Scientist: The target is a thioesterase from Actinomycetes: MDTTTNALGRAAAPAGGKWFSPAQPPEEARIRLFLMPHAGGGAASYRGWNRLLPADIGVQALTLPGRQSRRAEPLAMDWEALLDDLHEALLDNLDDRPYAFFGHCIGAMLAYRLAVRLEDGGDPPPSLLGMSGWAPEGFYQGPPDRKNLSMEQVGELLKGLGAFPEELWSDPDMLELVMPPVIADMRAAMQYEDDGAVVECPLVSYAGQSDPLVVEPDAMAAWPERSRRYLGHNEYPGTHFYIGEHTAAVMSDFARRLIRITDDR

The starting binder is a nanobody: QVQLQESGGGLVQAGGSLRLSCAASGSISTFYNMGWYRQAPGKLRELVAAIDDDGDTRYADSVKGRFTISRDNAKNTVYLQMNSLKAEDTAVYYCNADEMRGFLDYSYWGQGTQVTVSS

Structure prediction before any mutation:
Amino acid sequence: MDTTTNALGRAAAPAGGKWFSPAQPPEEARIRLFLMPHAGGGAASYRGWNRLLPADIGVQALTLPGRQSRRAEPLAMDWEALLDDLHEALLDNLDDRPYAFFGHCIGAMLAYRLAVRLEDGGDPPPSLLGMSGWAPEGFYQGPPDRKNLSMEQVGELLKGLGAFPEELWSDPDMLELVMPPVIADMRAAMQYEDDGAVVECPLVSYAGQSDPLVVEPDAMAAWPERSRRYLGHNEYPGTHFYIGEHTAAVMSDFARRLIRITDDR
Amino acid sequence: QVQLQESGGGLVQAGGSLRLSCAASGSISTFYNMGWYRQAPGKLRELVAAIDDDGDTRYADSVKGRFTISRDNAKNTVYLQMNSLKAEDTAVYYCNADEMRGFLDYSYWGQGTQVTVSS
């Protein structure tokens, strides 16, 4: 933990700047899109995605504490605290423009819970939610005591699920280089308790056809009951990281829906 | 396997200058971020400076105006020009490089180089 960074961040931190890249939306963007990454990911995971979208959609990508540009900060391992901090940063960043969330993996869960908090608080909700590769029930396959697992125990559980490349687990150097923020994010996600909340905002879901985190059982089928305006489900060949090979198709479908919704206002 | 090799550390009088270098080997792609961190005895490791593959830079407030980070993408090398050194700059300086393979974020660290600023 970097005490100098915390003091500087507390004393003079720009509103929401370290959470989102770019810190401010493009001035000419008519619609804002917040991209929320998979476990261990951040804004770097979404490099170049803005070029796949119509020019009037301005992209801002999320980076959680403890990785990428924020690596000097401690990893966030408490779900409620993480969600509180993110919610506050988002409110400080929002303006009067319509906006949307697209999230993959834990990013979908963050997006969903942010939308619930925005609606409960009477704030303008997102115009559209994109939910990729994660069920609204959270990590339902975990052991009964999943909220109290150590980082090592979470790592062993993730290894058993088969969602990540096998060579990652067999090389201690790769484990040290890659896995700490992945494991921390999953540990925080295991604390999540689903409350069945239903959002008013439109929601569309996406998944890889062979994603072990959501296909057994078909956990993505729970999304229709979590929005009063469920728009449908799209599946693509691939596993949990299917979106890397189908980025353009997913963003094209999401942008088309987003523009239609915002144009009807 | 990616390896990072720091050089350029040493002993210098207050007010002096040092230039650190860190060369990365074993990567087949450009790093999206390279940077320098430091750790003084009994303190936590802290960011000093970082630079991305587009050339955008970040600095700790304590070094702004005195230190300059740069990189040479063709050589996979990052540099830290350290001017107007102060006693509080004494630390082990660690090189960092980050690369994205698919959606997995790989962070690499050097073994560190000692910088000692005498008064």

How does it sit?

Colleague: All structures and outcomes here are computed predictions, with nothing measured in an assay. Numbering is sequential along each chain, not by an antibody scheme. The binder's CDR3 loop puts Phe103 against target His38 and Phe241, with Leu104 and Tyr106 on nearby nonpolar residues. Binder Asp53 and Asp98 form salt bridges with target Arg47 and Arg71, respectively. This design is our first template, the running best that each trial edits.

Scientist: The first trial makes Tyr32 to Phe in CDR1 and Ser107 to Pro in CDR3. The tyrosine lies against target Ala44 and Arg47, and the serine hydrogen-bonds to target Arg71. What happens?

Colleague: Predicted affinity is about level, so the template stays. The binder shifts, Phe32 meets target Ala44 and Gln68, and Pro107 meets Arg71 and Leu177. The edits could be neutral or could offset each other.

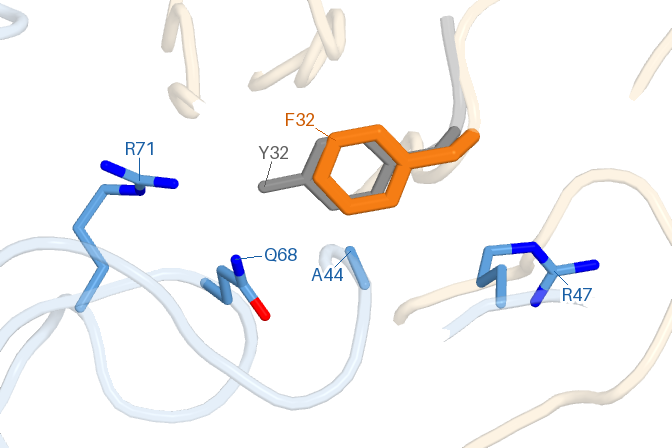
Tyr32 to Phe near target Ala44, Arg47 and Gln68, with the old side chain gray, the new orange and the target blue. Here and below, any dashes link polar atoms that lie close in one sampled model; the text follows the consensus of the predictions, so the two can differ.

Scientist: And Ser107 to Pro alone, giving up that bond to Arg71?

Colleague: That is a better predicted binder and becomes the template. Proline rests on target Leu177, probably adding nonpolar contact while stiffening the loop. Phe32 apparently cancelled this gain before.

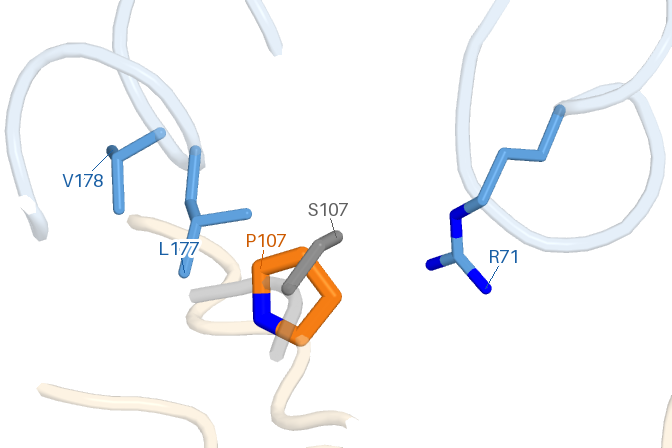
Ser107 to Pro near target Arg71, Leu177 and Val178.

Scientist: Next are Phe103 to Trp and Asp105 to Glu, in CDR3. Phe103 touches target His38, Phe241, Ile243 and Gly244, while Asp105 now pairs with Arg71.

Colleague: The pair scores far below the template. Both keep those contacts, Trp103 adding target Ser45 and Glu105 adding Gln68, while binder Tyr108 leaves target Met174. That hardly explains so large a drop.

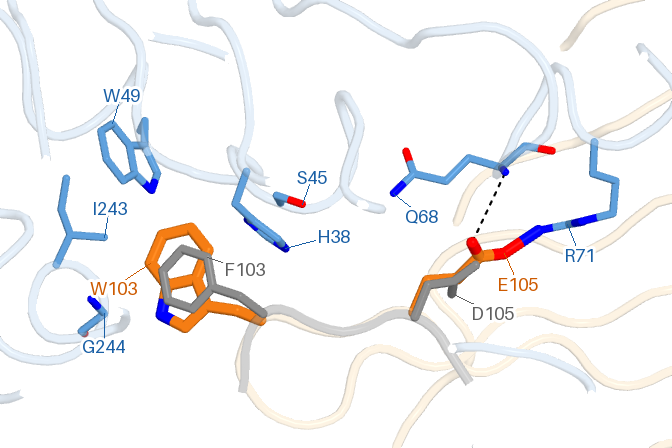
Phe103 to Trp and Asp105 to Glu near target His38, Ser45, Gln68 and Arg71.

Scientist: What about Asn96 to Arg with Tyr106 to Trp? In CDR3, Asn96 grazes target Arg71, and Tyr106 covers Met174 and Val178.

Colleague: Predicted affinity is much lower. Trp106 moves toward target Glu167 and Leu168 as the binder resettles. Arg96 puts positive charge beside target Arg71, and binder Asp98 loses its salt bridge there. Repulsion is plausible, though the bulkier ring may contribute.

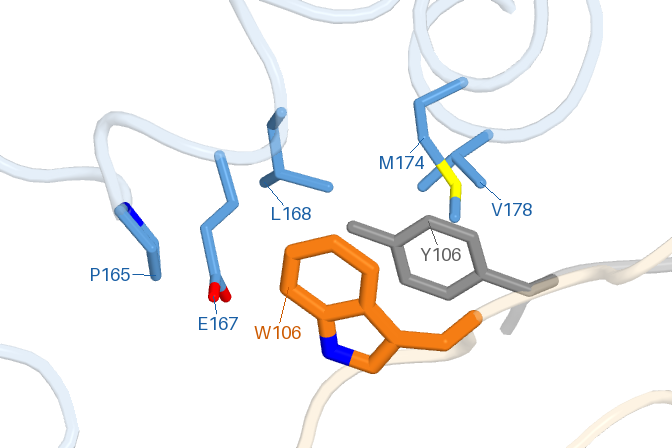
Tyr106 to Trp near target Glu167, Leu168, Met174 and Val178.

Scientist: How does Pro107 to Gly fare, replacing the ring on target Leu177?

Colleague: It is a far poorer predicted binder. Glycine only brushes Leu177 and Arg71, the binder moves, and its Tyr108 leaves target Met174. A flexible residue without a side chain probably loses both the packing and the loop's shape.

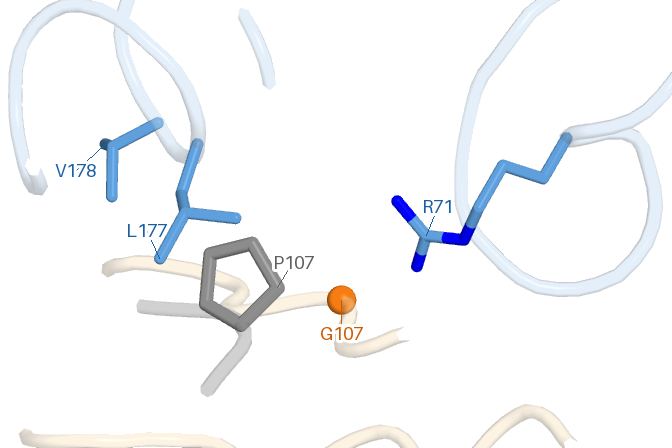
Pro107 to Gly near target Arg71, Leu177 and Val178.

Scientist: Then Tyr32 to Thr and Tyr108 to Phe? The first contacts target Ala44 and Arg47, and the second, in CDR3, Met174.

Colleague: This scores below the template. In a shifted pose, Thr32 keeps only Ala44 and Phe108 has no lasting contact. Threonine may be too short, or the hydroxyl at 108 may matter.

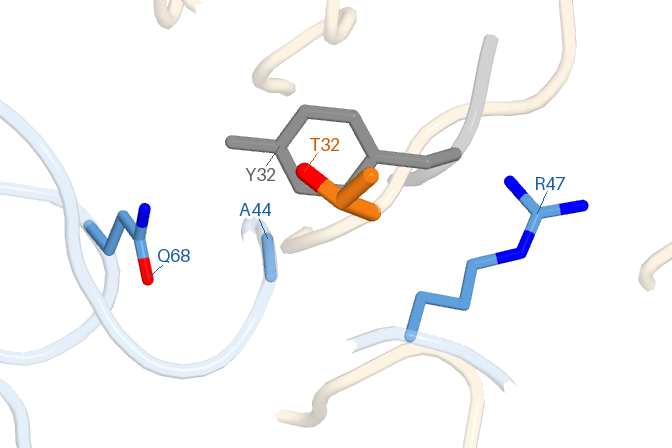
Tyr32 to Thr near target Ala44, Arg47 and Gln68.

Scientist: Now Leu104 to Pro, where the leucine sits against target Pro165 and Val178.

Colleague: Predicted affinity is far lower. Pro104 keeps Val178 but trades Pro165 for Phe164, and the binder repositions. Proline's constrained backbone and shorter reach probably fit this part of the loop badly.

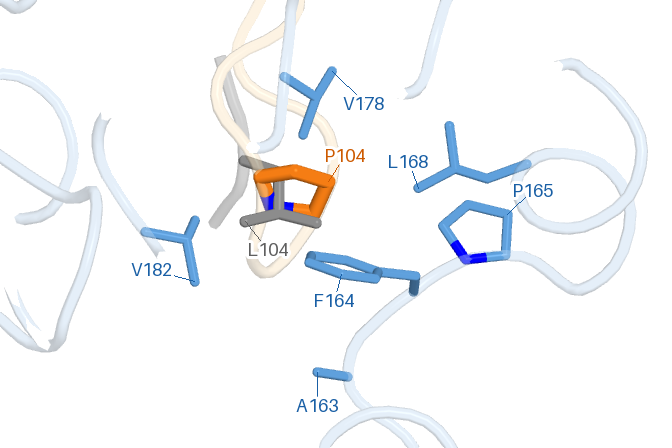
Leu104 to Pro near target Phe164, Pro165 and Val178.

Scientist: Suppose Asn33 to Glu, in CDR1, accompanies Phe103 to Trp. Asn33 has no regular partner, and Phe103 lies by target His38 and Phe241.

Colleague: The design scores above the template and replaces it. Trp103 keeps its backbone hydrogen bond to His38 and reaches target Phe164 and Val182, perhaps filling that nonpolar pocket better. Glu33 makes no consistent contact, though binder Asp52 gains a salt bridge to target Arg47. Neither edit is isolated, and tryptophan sat differently alongside Glu105.

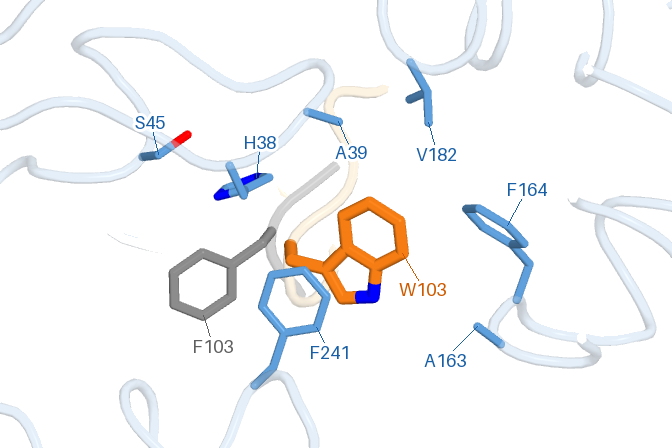
Phe103 to Trp near target His38, Phe164, Val182 and Phe241.

Scientist: What of Tyr32 to Leu, at target Ala44 and Arg47, with Trp103 to Tyr in that pocket?

Colleague: It is a much poorer predicted binder. The pose changes and Leu32 keeps only Arg47. Tyr103 loses target Phe164, Val182 and the backbone bond to His38. Both smaller residues may leave gaps.

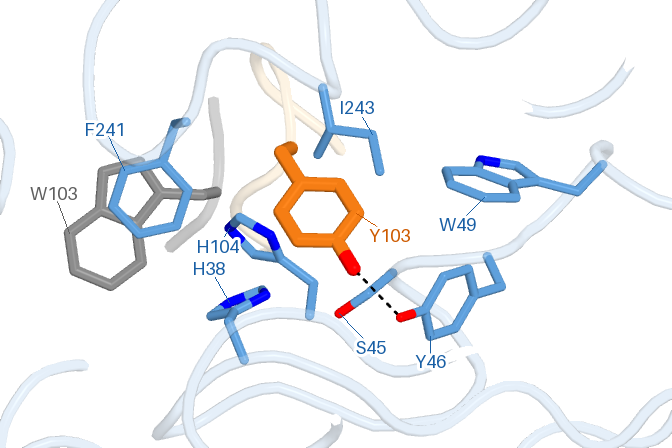
Trp103 to Tyr near target His38, Ser45 and Phe241.

Scientist: And Phe31 to Leu with Tyr32 to Phe, both in CDR1? Phe31 has no stable target contact, while Tyr32 meets Ala44 and Arg47.

Colleague: They score far below the template. Leu31 stays unengaged and Phe32 adds target Ala43, but the binder shifts, and its CDR3 loses contact with target Pro165 and Met174. Phe31 may support the shape of CDR1, though this pair cannot establish that.

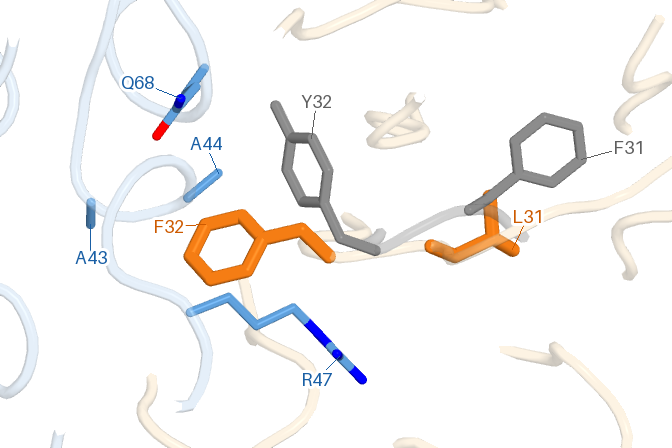
Phe31 to Leu and Tyr32 to Phe near target Ala43, Ala44 and Arg47.

Scientist: Next, Tyr32 to Phe, again at target Ala44 and Arg47, comes with Trp103 to Tyr, at His38, Phe164, Val182 and Phe241.

Colleague: Predicted affinity is again much lower. Phe32 holds only Ala44, and Tyr103 retains just Phe241 and the backbone bond to His38. Both Tyr103 designs lose Phe164 and Val182, hinting that a smaller, hydroxyl-bearing ring suits the pocket less.

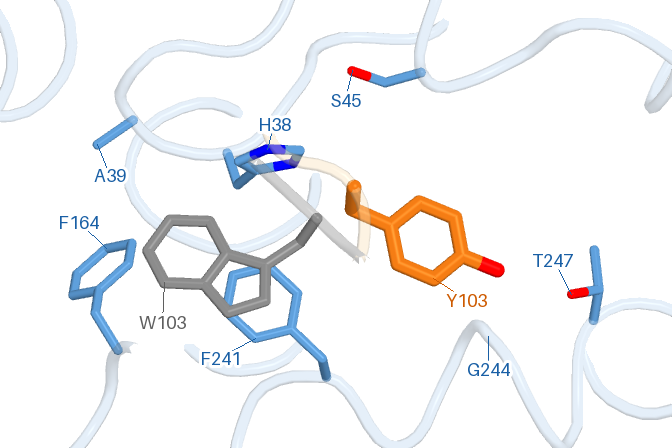
Trp103 to Tyr near target His38, Phe164 and Phe241.

Scientist: How about Asp98 to Met and Tyr106 to Arg? In CDR3, Asp98 pairs with target Arg71, and Tyr106 covers Leu168, Met174 and Val178.

Colleague: The result is a poorer predicted binder. Met98 only skims Arg71, while Arg106 leaves the nonpolar patch for a salt bridge with target Asp171. The binder moves, and its Asp52 and Asp54 lose target Arg47. The new charge pairing apparently cannot repay those losses.

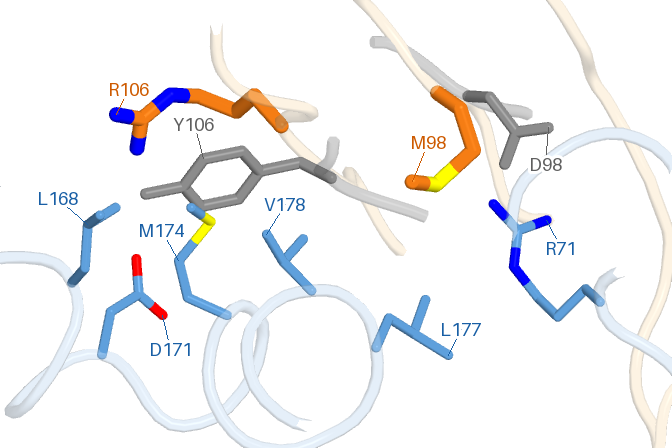
Asp98 to Met and Tyr106 to Arg near target Arg71, Asp171 and Met174.

Scientist: Then Asn96 to Thr with Asp105 to Glu? In this template Asn96 hydrogen-bonds to target Arg71, and Asp105 lightly contacts Gln68 and Val178.

Colleague: That scores well below the template, a large drop. Thr96 touches Arg71 without the bond, Glu105 bonds to the backbone of Gln68, and binder Tyr108 trades target Met174 for Leu177. Both Glu105 designs fare badly, so its extra length is suspect, but it never appears alone.

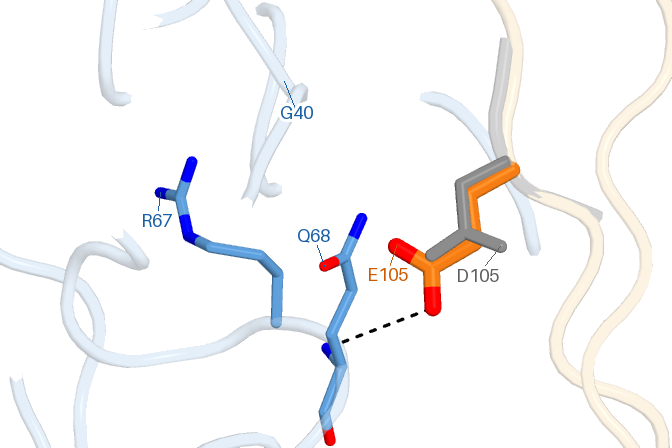
Asp105 to Glu near target Gly40, Arg67 and Gln68.

Scientist: What do Pro107 to Ile and Tyr108 to Leu do? The old residues rest on target Leu177 and Met174, respectively.

Colleague: Predicted affinity ends up far lower. Ile107 touches more, adding target Arg71 and Val178, but Leu108 loses Met174 and binder Asn96 loses its bond to Arg71. Extra nonpolar bulk may not replace proline's rigidity or tyrosine's reach.

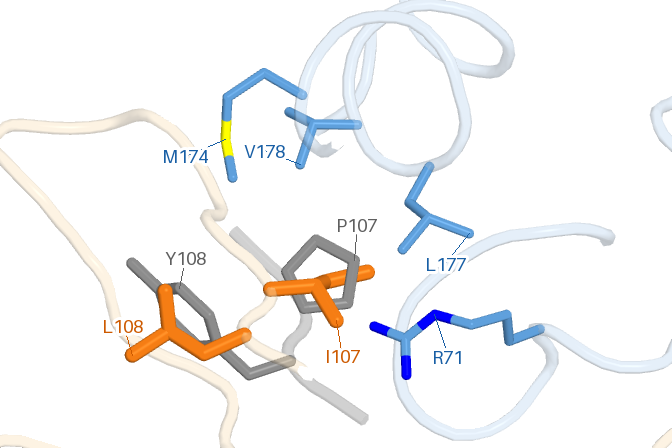
Pro107 to Ile and Tyr108 to Leu near target Arg71, Met174 and Leu177.

Scientist: And Tyr32 to Phe, beside target Ala44 and Arg47, with Tyr108 to Arg, beside Met174?

Colleague: This is a far poorer predicted binder. In an altered pose, Phe32 adds target Ala43 and the CDR1 backbone bonds to Arg47, while binder Asp52 and Asp54 lose their salt bridges there. Arg108 finds no lasting partner, and its charge probably suits methionine poorly.

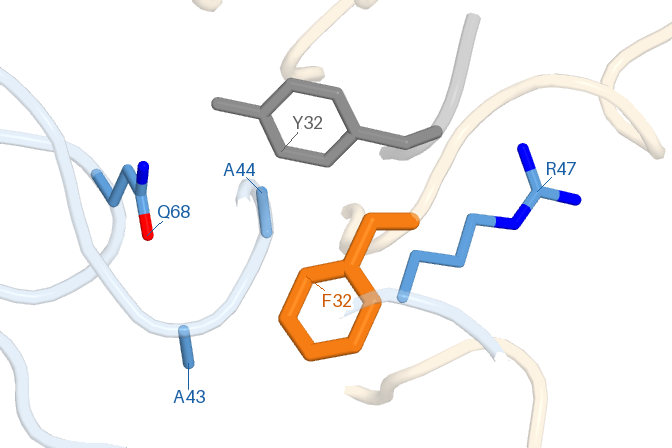
Tyr32 to Phe near target Ala43, Ala44 and Arg47.

Scientist: What about Tyr32 to Phe, at the same Ala44 and Arg47, with Asp56 to Asn in CDR2, where Asp56 has no regular target contact?

Colleague: Predicted affinity is higher, and both edits are carried forward. Phe32 adds target Ala43, and Asn56 meets Pro22. The backbones of binder Thr30 and Phe31 bond to target Arg47, which Asp52 and Asp54 release, and Glu33 bonds to the backbone of target Ser69. A neutral amide may suit Pro22 better than a charge. Phe32 brought no improvement in its other pairings, so the gain may come from Asn56 or the combination.

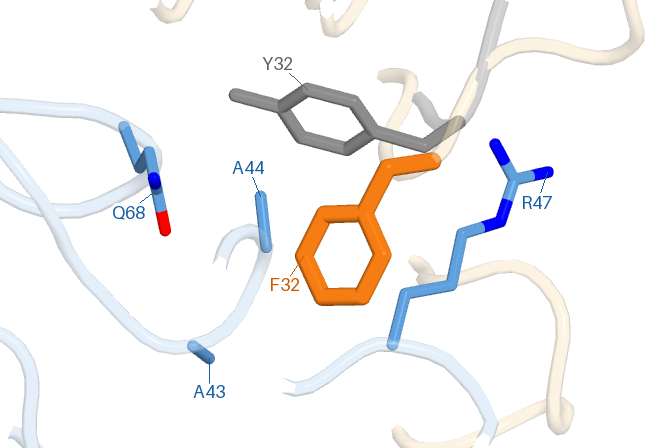
Tyr32 to Phe near target Ala43, Ala44, Arg47 and Gln68.

Scientist: Which design is best overall?

Colleague: That last one, carrying Phe32, Glu33, Asn56, Trp103 and Pro107. It is a far better predicted binder than the start, with a confidently modelled interface: QVQLQESGGGLVQAGGSLRLSCAASGSISTFFEMGWYRQAPGKLRELVAAIDDDGNTRYADSVKGRFTISRDNAKNTVYLQMNSLKAEDTAVYYCNADEMRGWLDYPYWGQGTQVTVSS

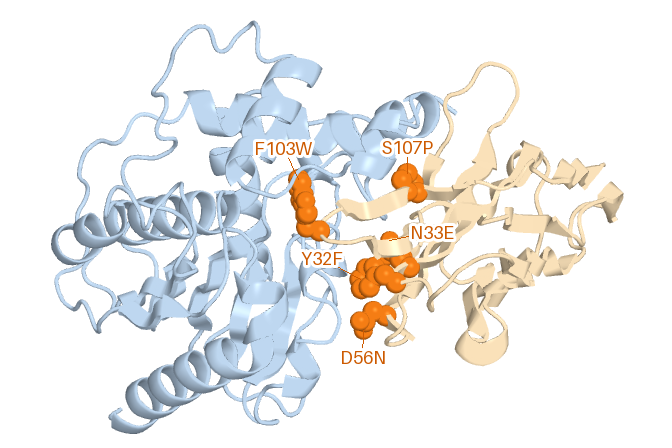
The final complex, target pale blue and binder pale orange, with side chains that differ from the start as orange spheres.

Scientist: So what does this target want?

Colleague: The predictions favor a large aromatic at binder position 103, by target His38, Val182 and Phe241. They favor Leu104, Tyr106, Pro107 and Tyr108 across the nonpolar surface from target Pro165 to Val178. Target Arg71 suits the binder's amide at 96 and acid at 98, while Arg47 takes Asp53 and CDR1 backbone bonds. The best design also has an aromatic at 32, by target Ala43 and Ala44, with Glu33 and a neutral Asn56.

The clearest things to avoid are glycine at 107 and proline at 104, each tested alone. Paired edits argue less firmly against arginine at 96 or 106, tyrosine at 103, glutamate at 105, nonaromatic residues at 31 or 32, and replacing Tyr108.